Q: What is the target, and where does the binder meet it?

A: The target is CutA, a bacterial divalent-cation tolerance protein. The binder, an antibody Fv, is modelled against a site made of strands, neighboring loops and the end of a helix. All structures and effects on binding here are computed predictions, not measurements.

Q: These are the sequences, with residues numbered sequentially along each chain.

Target: MSHSTRMLFCTCGDEQEASALAHYLIEEKLAACVNIIPKVQSVYEWNGKVESDTELLLIIKTSKLKLQSLKDAIKQKHSYDSPELISFKIDDGLPEYLSWIEAQTK

Starting Fv: VH: QVQLVQSGAEVKKPGASVKVSCKAFGYTFTKGGIHWVRQAPGQGLEWVGWINANTGNTNYAQKFQGRVTMTRDTSISTAYMELSRLRSDDTAVYYCARAPLKSNRFDIWGQGTMVTVSS VL: DIQMTQSPSSVSASVGDRVTIACRASESISTLLNWYQQRPGKAPQLLIYAASSLASGVPSRFSGSGSGTDFTLTINSLQPEDFATYYCQQGVEGSLTFGGGTKLEIK

In silico complex, binder last:
């Protein structure tokens, strides 16, 4: 069993952007699946002030093969100056599902 | 369809105040910020300050601290810049510009408001 | 404040030429550098953001490059509608600043 799968977190400021990014990633085979979690409360510093806002969280499943292309696509298409896009190795999972992730991102 | 529409030209005397409005159309006004940028005749662009349309937090260029106040009314999707104690070197076109949430690029600009200060 | 220095202040070129405009920041700004085009009598328009990303609707003859302190805007195959003044702007948090502008004149 040889899987090099990744899970990424990415936040967006509105529903239309989140949906557009998710669809783009799937259509371009940069991701196998994207979950969109609405109404994430975010607290952060911006321009010297603590800000609070409601965002959406994208949970992106992809392969190591597509990781760099995925990062490049998010950087180009995302509206934020410094988008949150952080990657985690998927340590284990159902083998059929992990194989499916790799098949969808070949 | 996404646009910023500003109030009309103003002529003021030194010592007066001016309040310029900037109404947003076609996007969620509370997602992002409105920046104000001015341009004196024949000169370059100068950042005046910024307001977060959601929280109302502001940040002003040091040059304008104490003379500028930025506000917004979320019920009518409108931002305002008021500049007080006007002097002749405040004569400029004043632009509002949108920065999307968590960005400092100005992707939508208003048409500009000419403010003329003369005695 | 981060000071932005543009060069040249003006340039004359012919239709079809390649033009390069430089912008230097007084300290590192990573890739947080934006370019604007301002045609006479009009508001500025975003041309390039994040040093190298084309804004929506911008022709591919425009490109940007650089990171840190040194940035360039390049126009390949100059067109008559490119007659304008170009500004760089640093997008680092805090007090934002623009370069002094570069006026592009078509010979």
């Amino acid at each position: 069993m040889s899987h090099s799968t990744r899970m990424l977190f990415c936040t967006c400021g509105d529903e239309q952007e989140a949906s557009a990014l998710a669809h783009y990633l799937i259509e371009e085979k940069l991701a196998a699946c994207v979950n969109i979690i609405p109404k994430v409360q975010s607290v952060y510093e911006w321009n010297g002030k603590v800000e609070s806002d409601t965002e959406l969280l994208l949970i992106i499943k992809t392969s190591k093969l597509k990781l760099q292309s995925l990062k490049d696509a998010i950087k180009q298409k995302h509206s934020y100056d410094s988008p949150e896009l952080i990657s985690f190795k998927i340590d284990d999972g159902l083998p059929e599902y992990l194989s499916w992730i790799e098949a969808q991102t070949k | 369809q996404v646009q910023l529409v500003q109030s009309g030209a103003e002529v003021k005397k030194p010592g007066a105040s001016v309040k310029v409005s900037c109404k947003a159309f076609g996007y969620t006004f509370t997602k992002g910020g409105i920046h104000w940028v001015r341009q004196a005749p024949g000169q370059g662009l100068e950042w005046v300050g910024w307001i977060n349309a959601n929280t109302g937090n502001t940040n002003y260029a040091q040059k304008f601290q104490g003379r500028v106040t930025m506000t917004r009314d979320t019920s009518i999707s409108t931002a305002y810049m008021e500049l007080s104690r006007l002097r002749s070197d405040d004569t400029a076109v004043y632009y509002c510009a949108r920065a999307p949430l968590k960005s400092n690029r100005f992707d939508i600009w208003g048409q500009g408001t000419m403010v003329t200060v003369s005695s | 404040d981060i000071q932005m220095t543009q060069s040249p202040s003006s340039v004359s070129a012919s239709v079809g030429d390649r033009v390069t405009i430089a912008c230097r920041a007084s300290e590192s700004i990573s890739t947080l550098l934006n370019w604007y085009q301002q045609r006479p009598g009009k508001a500025p328009q975003l041309l390039i953001y994040a040093a190298s990303s084309l804004a929506s609707g911008v022709p591919s003859r425009f490109s940007g490059s650089g990171s840190g302190t040194d940035f360039t805007l390049t126009i390949n195959s100059l067109q008559p509608e490119d007659f304008a003044t170009y500004y760089c702007q640093q997008g680092v948090e805090g007090s934002l600043t623009f370069g002094g502008g570069t006026k592009l004149e078509i010979k």

With this Fv as the template, the best design so far, what do heavy Lys102Tyr and heavy Arg105Leu do together?

A: Predicted binding is reduced. In the template's CDR-H3, heavy Lys102 lies against target Tyr44 and Tyr80 and forms a salt bridge with target Glu55, while heavy Arg105 pairs with target Asp81 and hydrogen bonds to the backbone of target Ser79. The variant cannot be placed reliably, so its contacts are unknown. Removing positive charges that face acidic residues is a plausible cost, though neither mutation is isolated.

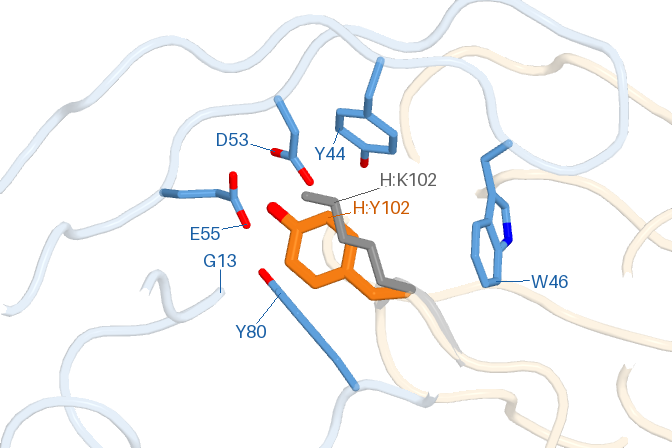
Heavy Lys102Tyr is laid onto the template's pose near target Tyr44, Glu55 and Tyr80, with the old side chain gray, the new one orange and target residues blue. The close-ups each come from a single predicted structure, whose polar contacts are dashed; the text goes by what most predictions agree on, which may be fewer bonds.

Q: What about heavy Asn52Lys with heavy Ser103His?

A: This variant is inferior by the score. Heavy Asn52, in CDR-H2, hydrogen bonds to target Glu51, and heavy Ser103, in CDR-H3, only grazes target Trp46, Ser79, Tyr80 and Asp81. The mutated complex has no trustworthy structure, and either change could be responsible.

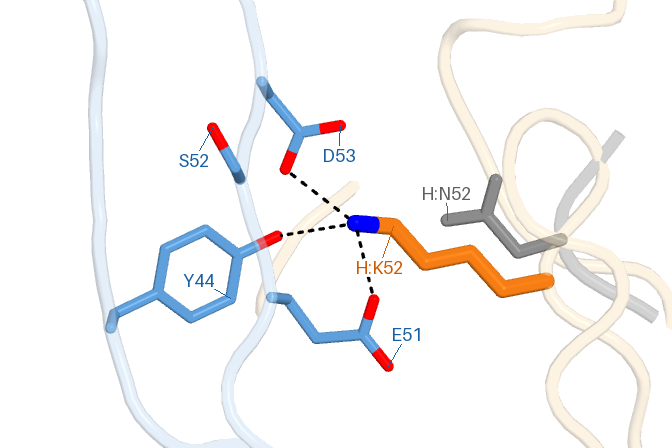
Heavy Asn52Lys is shown with target Tyr44, Glu51, Ser52 and Asp53.

Q: How do heavy Pro100Leu and heavy Asn104Gln fare?

A: Predicted binding is essentially unchanged, and the template stays. Within CDR-H3, Leu100 reaches target Ser79, where proline had no lasting contact. Heavy Gln104 keeps the backbone hydrogen bond to target Asp81, and also rests on target Trp46 and hydrogen bonds to target Asn47. Nearby hydrogen bonds rearrange too, but the added contacts bring no clear advantage.

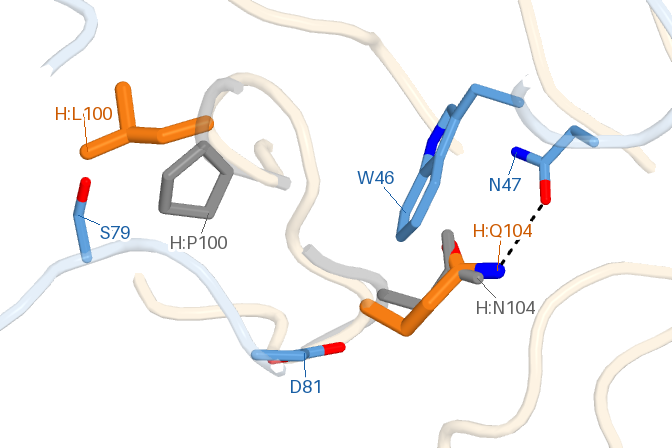
Heavy Asn104Gln and Pro100Leu appear with target Trp46, Asn47, Ser79 and Asp81.

Q: What does light Ser53Arg do?

A: It is strongly favored by the calculation and becomes the template. Serine at this CDR-L2 position scarcely reaches target Gln76. Arginine lies along that residue and hydrogen bonds to the backbone of target Lys75, Gln76 and His78. The end of a helix often exposes carbonyl oxygens, and a long, positively charged hydrogen bond donor suits them, which probably explains the gain.

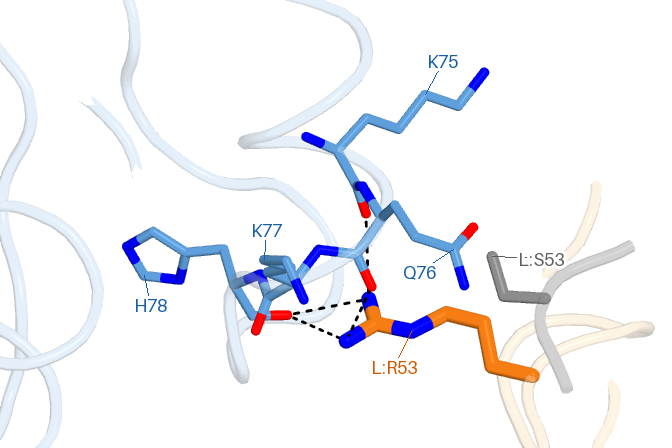
Light Ser53Arg is shown beside target Lys75, Gln76, Lys77 and His78.

Q: And heavy Asn59Thr?

A: It is computed to be about neutral and is not kept. Asparagine at this CDR-H2 position only brushes target Asn47, whereas threonine hydrogen bonds to its backbone. Light Glu93 meanwhile loses its packing against the same target residue, so the effects may cancel.

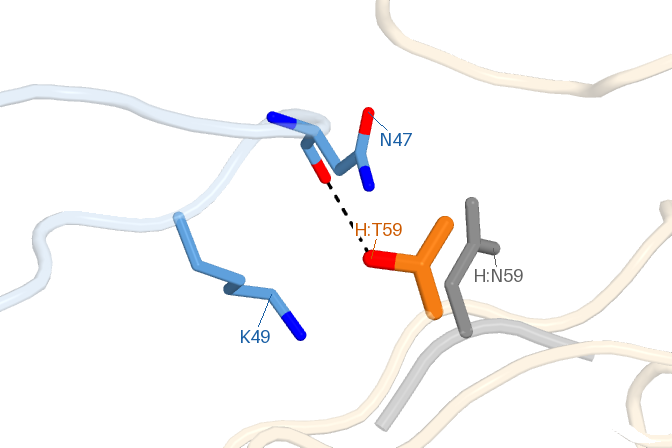
Heavy Asn59Thr is drawn with target Asn47 and Lys49.

Q: What happens with heavy Ser103Asn?

A: Predicted binding is sharply reduced. Serine makes only glancing contact with target Trp46, Ser79 and Asp81. Asparagine presses against target Asp81, and elsewhere heavy Lys31 loses its salt bridge to target Asp53. These contacts do not fully explain so large a drop. The position may have room only for a small side chain, which would also fit the variant carrying histidine there.

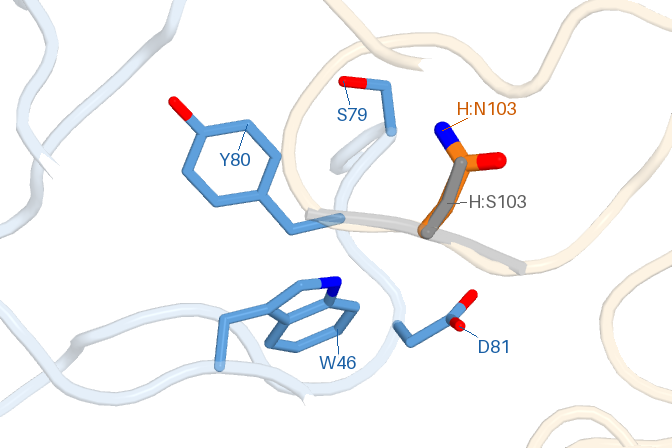
Heavy Ser103Asn is shown among target Trp46, Ser79, Tyr80 and Asp81.

Q: How does heavy Asn52Arg compare?

A: It is superior by the score and joins light Arg53 in the template. Where asparagine hydrogen bonds to target Glu51, arginine keeps the packing and forms salt bridges with target Glu51 and Asp53. That pairing seems to outweigh the loss of heavy Lys31's bridge to target Asp53. Lysine here belonged to a disfavored variant, but it came with heavy Ser103His, so whether charge alone would suffice remains open.

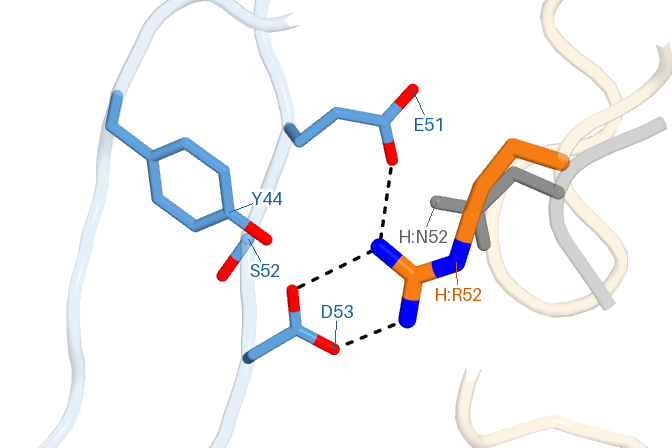
Heavy Asn52Arg appears with target Tyr44, Glu51, Ser52 and Asp53.

Q: What is the effect of light Leu32Asp?

A: The mutation is computed to be unfavorable. Leucine in CDR-L1 rests against target Asp81. Aspartate replaces that contact with a negative charge close to another, so repulsion is the likely cost.

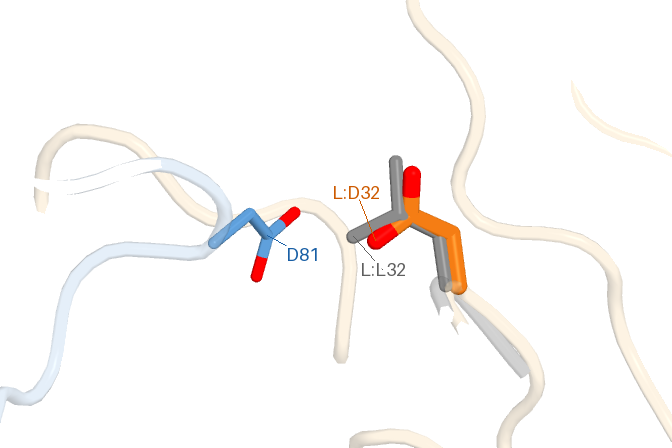
Light Leu32Asp is shown next to target Asp81.

Q: And light Arg53Asn?

A: It is disfavored by the calculation, so arginine stays. In the current template, light Arg53 lies against target Gln76 and Lys77 and hydrogen bonds to their backbone and that of target His78. Asparagine only skims target Lys75 and Gln76. Like serine, it can donate hydrogen bonds but is uncharged and apparently too short.

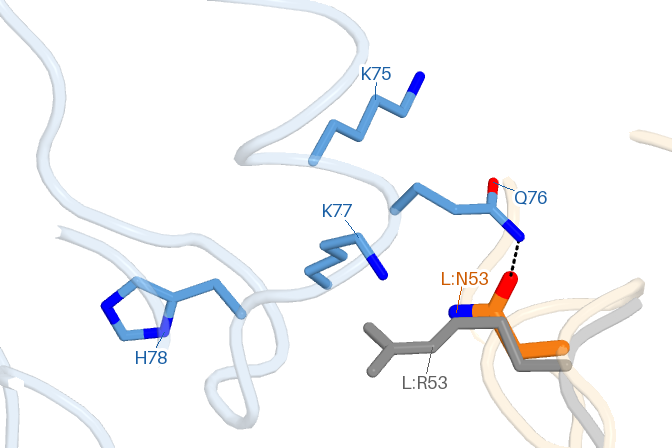
Light Arg53Asn is drawn with target Lys75, Gln76, Lys77 and His78.

Q: What does heavy Thr30His do?

A: The variant is roughly level by the score and is not adopted. Threonine in CDR-H1 has only marginal contact with target Asp53, and histidine finds no consistent partner. The position appears peripheral.

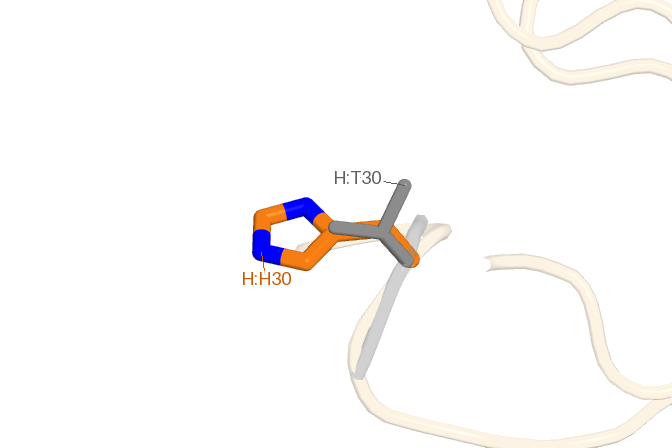
Heavy Thr30His is shown with no target residue near enough to draw.

Q: What about heavy Asn57Arg with heavy Ser103Tyr?

A: The pair is far inferior by the score. Heavy Asn57, in CDR-H2, sits against target Lys49 and hydrogen bonds to target Glu51 and the backbone of target Val50, while heavy Ser103 touches the target only lightly. No dependable pose emerges for the variant. A bulky tyrosine fits the suspected crowding at heavy position 103, but the loss of Asn57 may matter as well.

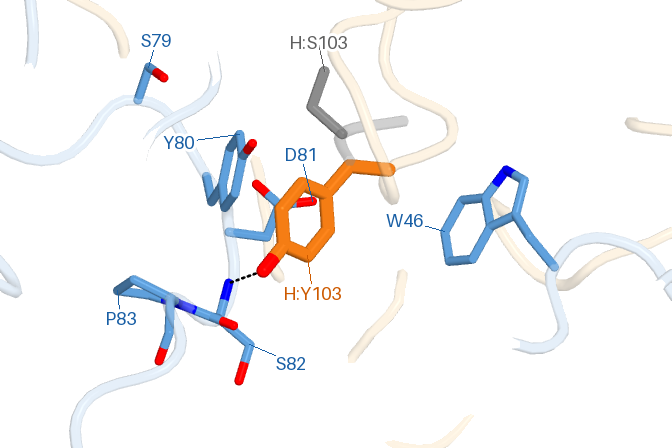
Heavy Ser103Tyr appears with target Trp46 and Ser79 through Pro83.

Q: How do heavy His35Gln and heavy Thr55Lys fare?

A: Together they reduce predicted binding. Heavy His35, in CDR-H1, hardly meets target Asn47, and glutamine has no stable contact. In CDR-H2, Lys55 gives up threonine's hydrogen bond to target Glu51, bonding instead to the backbone of target Val50 and lying along target Glu51 and Ser52. Among other shifts, heavy Trp50 comes off target Trp46 and heavy Leu101 off target Asp53. These losses may outweigh the new contacts, but cannot be assigned to either mutation alone.

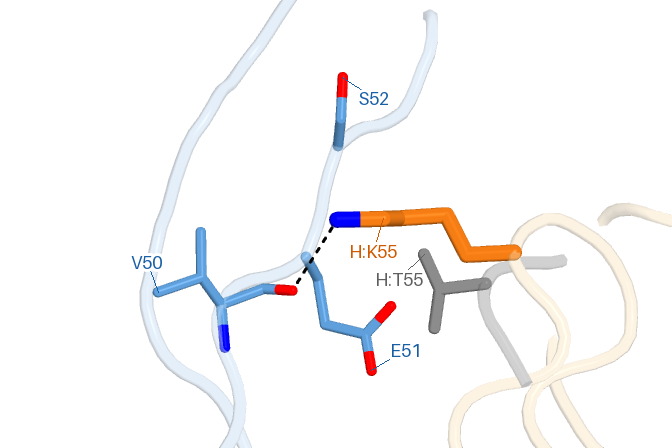
Heavy Thr55Lys is shown with target Val50, Glu51 and Ser52.

Q: What happens with heavy Leu101Tyr?

A: Predicted binding is about unchanged, and leucine remains. This CDR-H3 residue contacts target Asp53 and Tyr80. Tyrosine keeps those contacts, extends to target Gly13, Tyr44 and Glu55, and hydrogen bonds to that Tyr44. The contacts do not explain why the wider footprint earns nothing.

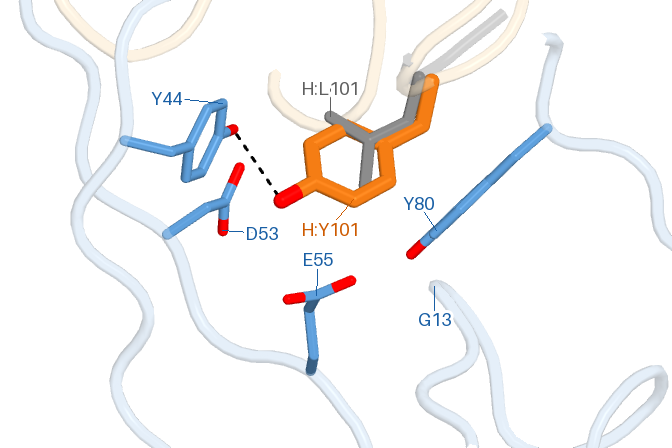
Heavy Leu101Tyr is drawn among target Gly13, Tyr44, Asp53, Glu55 and Tyr80.

Q: And heavy Thr55Ser with light Glu93Ser?

A: Predicted binding is improved, and both mutations enter the template. Heavy Ser55 keeps the hydrogen bond to target Glu51 without threonine's packing. In CDR-L3, light Glu93 leans on target Trp46, whereas serine just grazes target Asn47. Heavy Thr58 gains a backbone hydrogen bond to target Lys49, though other contacts are lost. Shedding a negative charge near an acidic site may help, but the contacts offer no clear explanation and neither mutation can be credited alone.

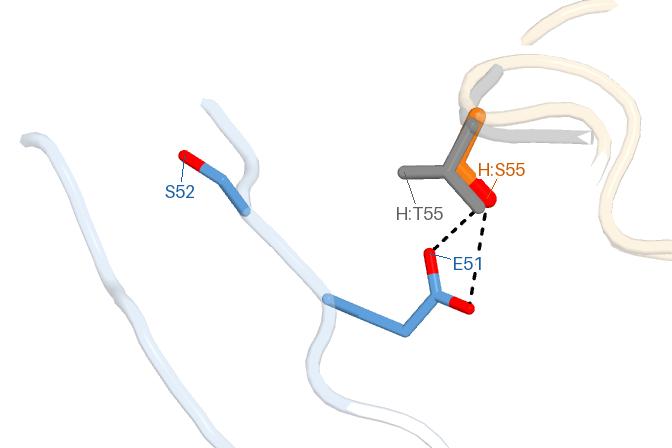
Heavy Thr55Ser is shown beside target Glu51 and Ser52.

Q: What do heavy Ser55Arg and heavy Thr58Glu do?

A: The calculation disfavors this CDR-H2 pair. Heavy Arg55 behaves much as lysine does there, lying along target Glu51 and Ser52 and trading the hydrogen bond to Glu51 for one to the backbone of target Val50. Heavy Glu58 loses the backbone hydrogen bond to target Lys49, and heavy Arg52 loses its bond to target Tyr44. Long basic side chains may fit heavy position 55 poorly, although each comes with a second mutation.

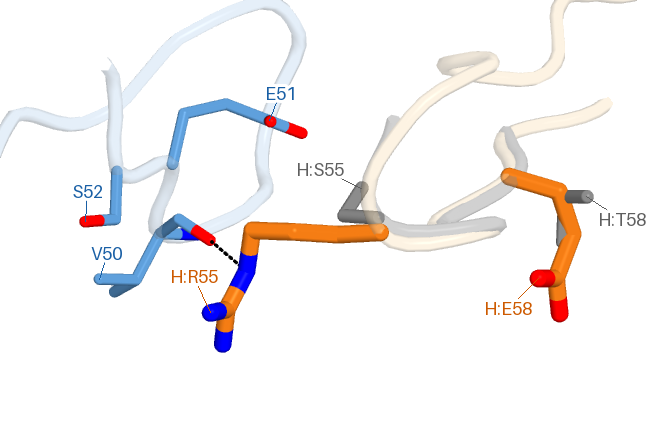
Heavy Ser55Arg and Thr58Glu appear with target Val50, Glu51 and Ser52.

Q: Which design ranks highest overall?

A: The one carrying heavy Asn52Arg and Thr55Ser with light Ser53Arg and Glu93Ser. It is far superior to the starting Fv by the score, and its interface is predicted with confidence.

Its sequence is: VH: QVQLVQSGAEVKKPGASVKVSCKAFGYTFTKGGIHWVRQAPGQGLEWVGWIRANSGNTNYAQKFQGRVTMTRDTSISTAYMELSRLRSDDTAVYYCARAPLKSNRFDIWGQGTMVTVSS VL: DIQMTQSPSSVSASVGDRVTIACRASESISTLLNWYQQRPGKAPQLLIYAASRLASGVPSRFSGSGSGTDFTLTINSLQPEDFATYYCQQGVSGSLTFGGGTKLEIK

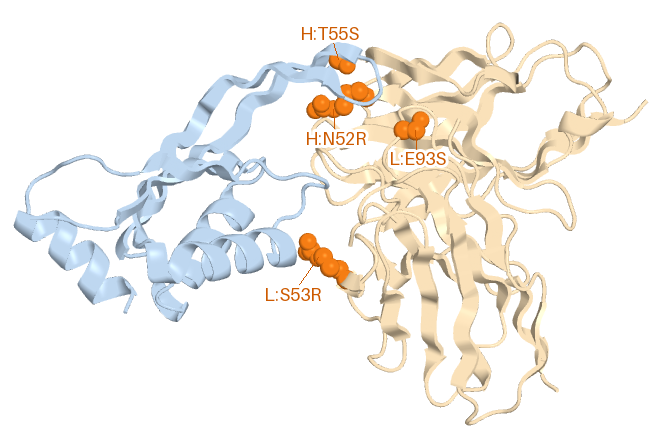
The whole final complex is shown with the target pale blue, the binder pale orange and the side chains that differ from the start as orange spheres.

Q: What does this target want from a binder?

A: The predictions favor positive charge placed where it has specific partners. Arginine at light position 53 reaches the target backbone around Gln76, and arginine at heavy position 52 spans target Glu51 and Asp53. Heavy Lys102 and Arg105, paired with target Glu55 and Asp81, appear worth keeping. Around them, heavy Trp50 covers target Trp46, heavy Leu101 meets target Tyr80, light Leu32 rests on target Asp81, and heavy Lys31, Asn57 and Asn104 supply hydrogen bonds.

They also favor serine at heavy position 103 and, more tentatively, a short hydroxyl side chain at heavy position 55 that bonds to target Glu51, together with serine at light position 93. They argue against enlarging heavy Ser103, shortening light Arg53 or placing an acid beside target Asp81. Extra contacts or extra positive charge alone do not ensure better predicted binding.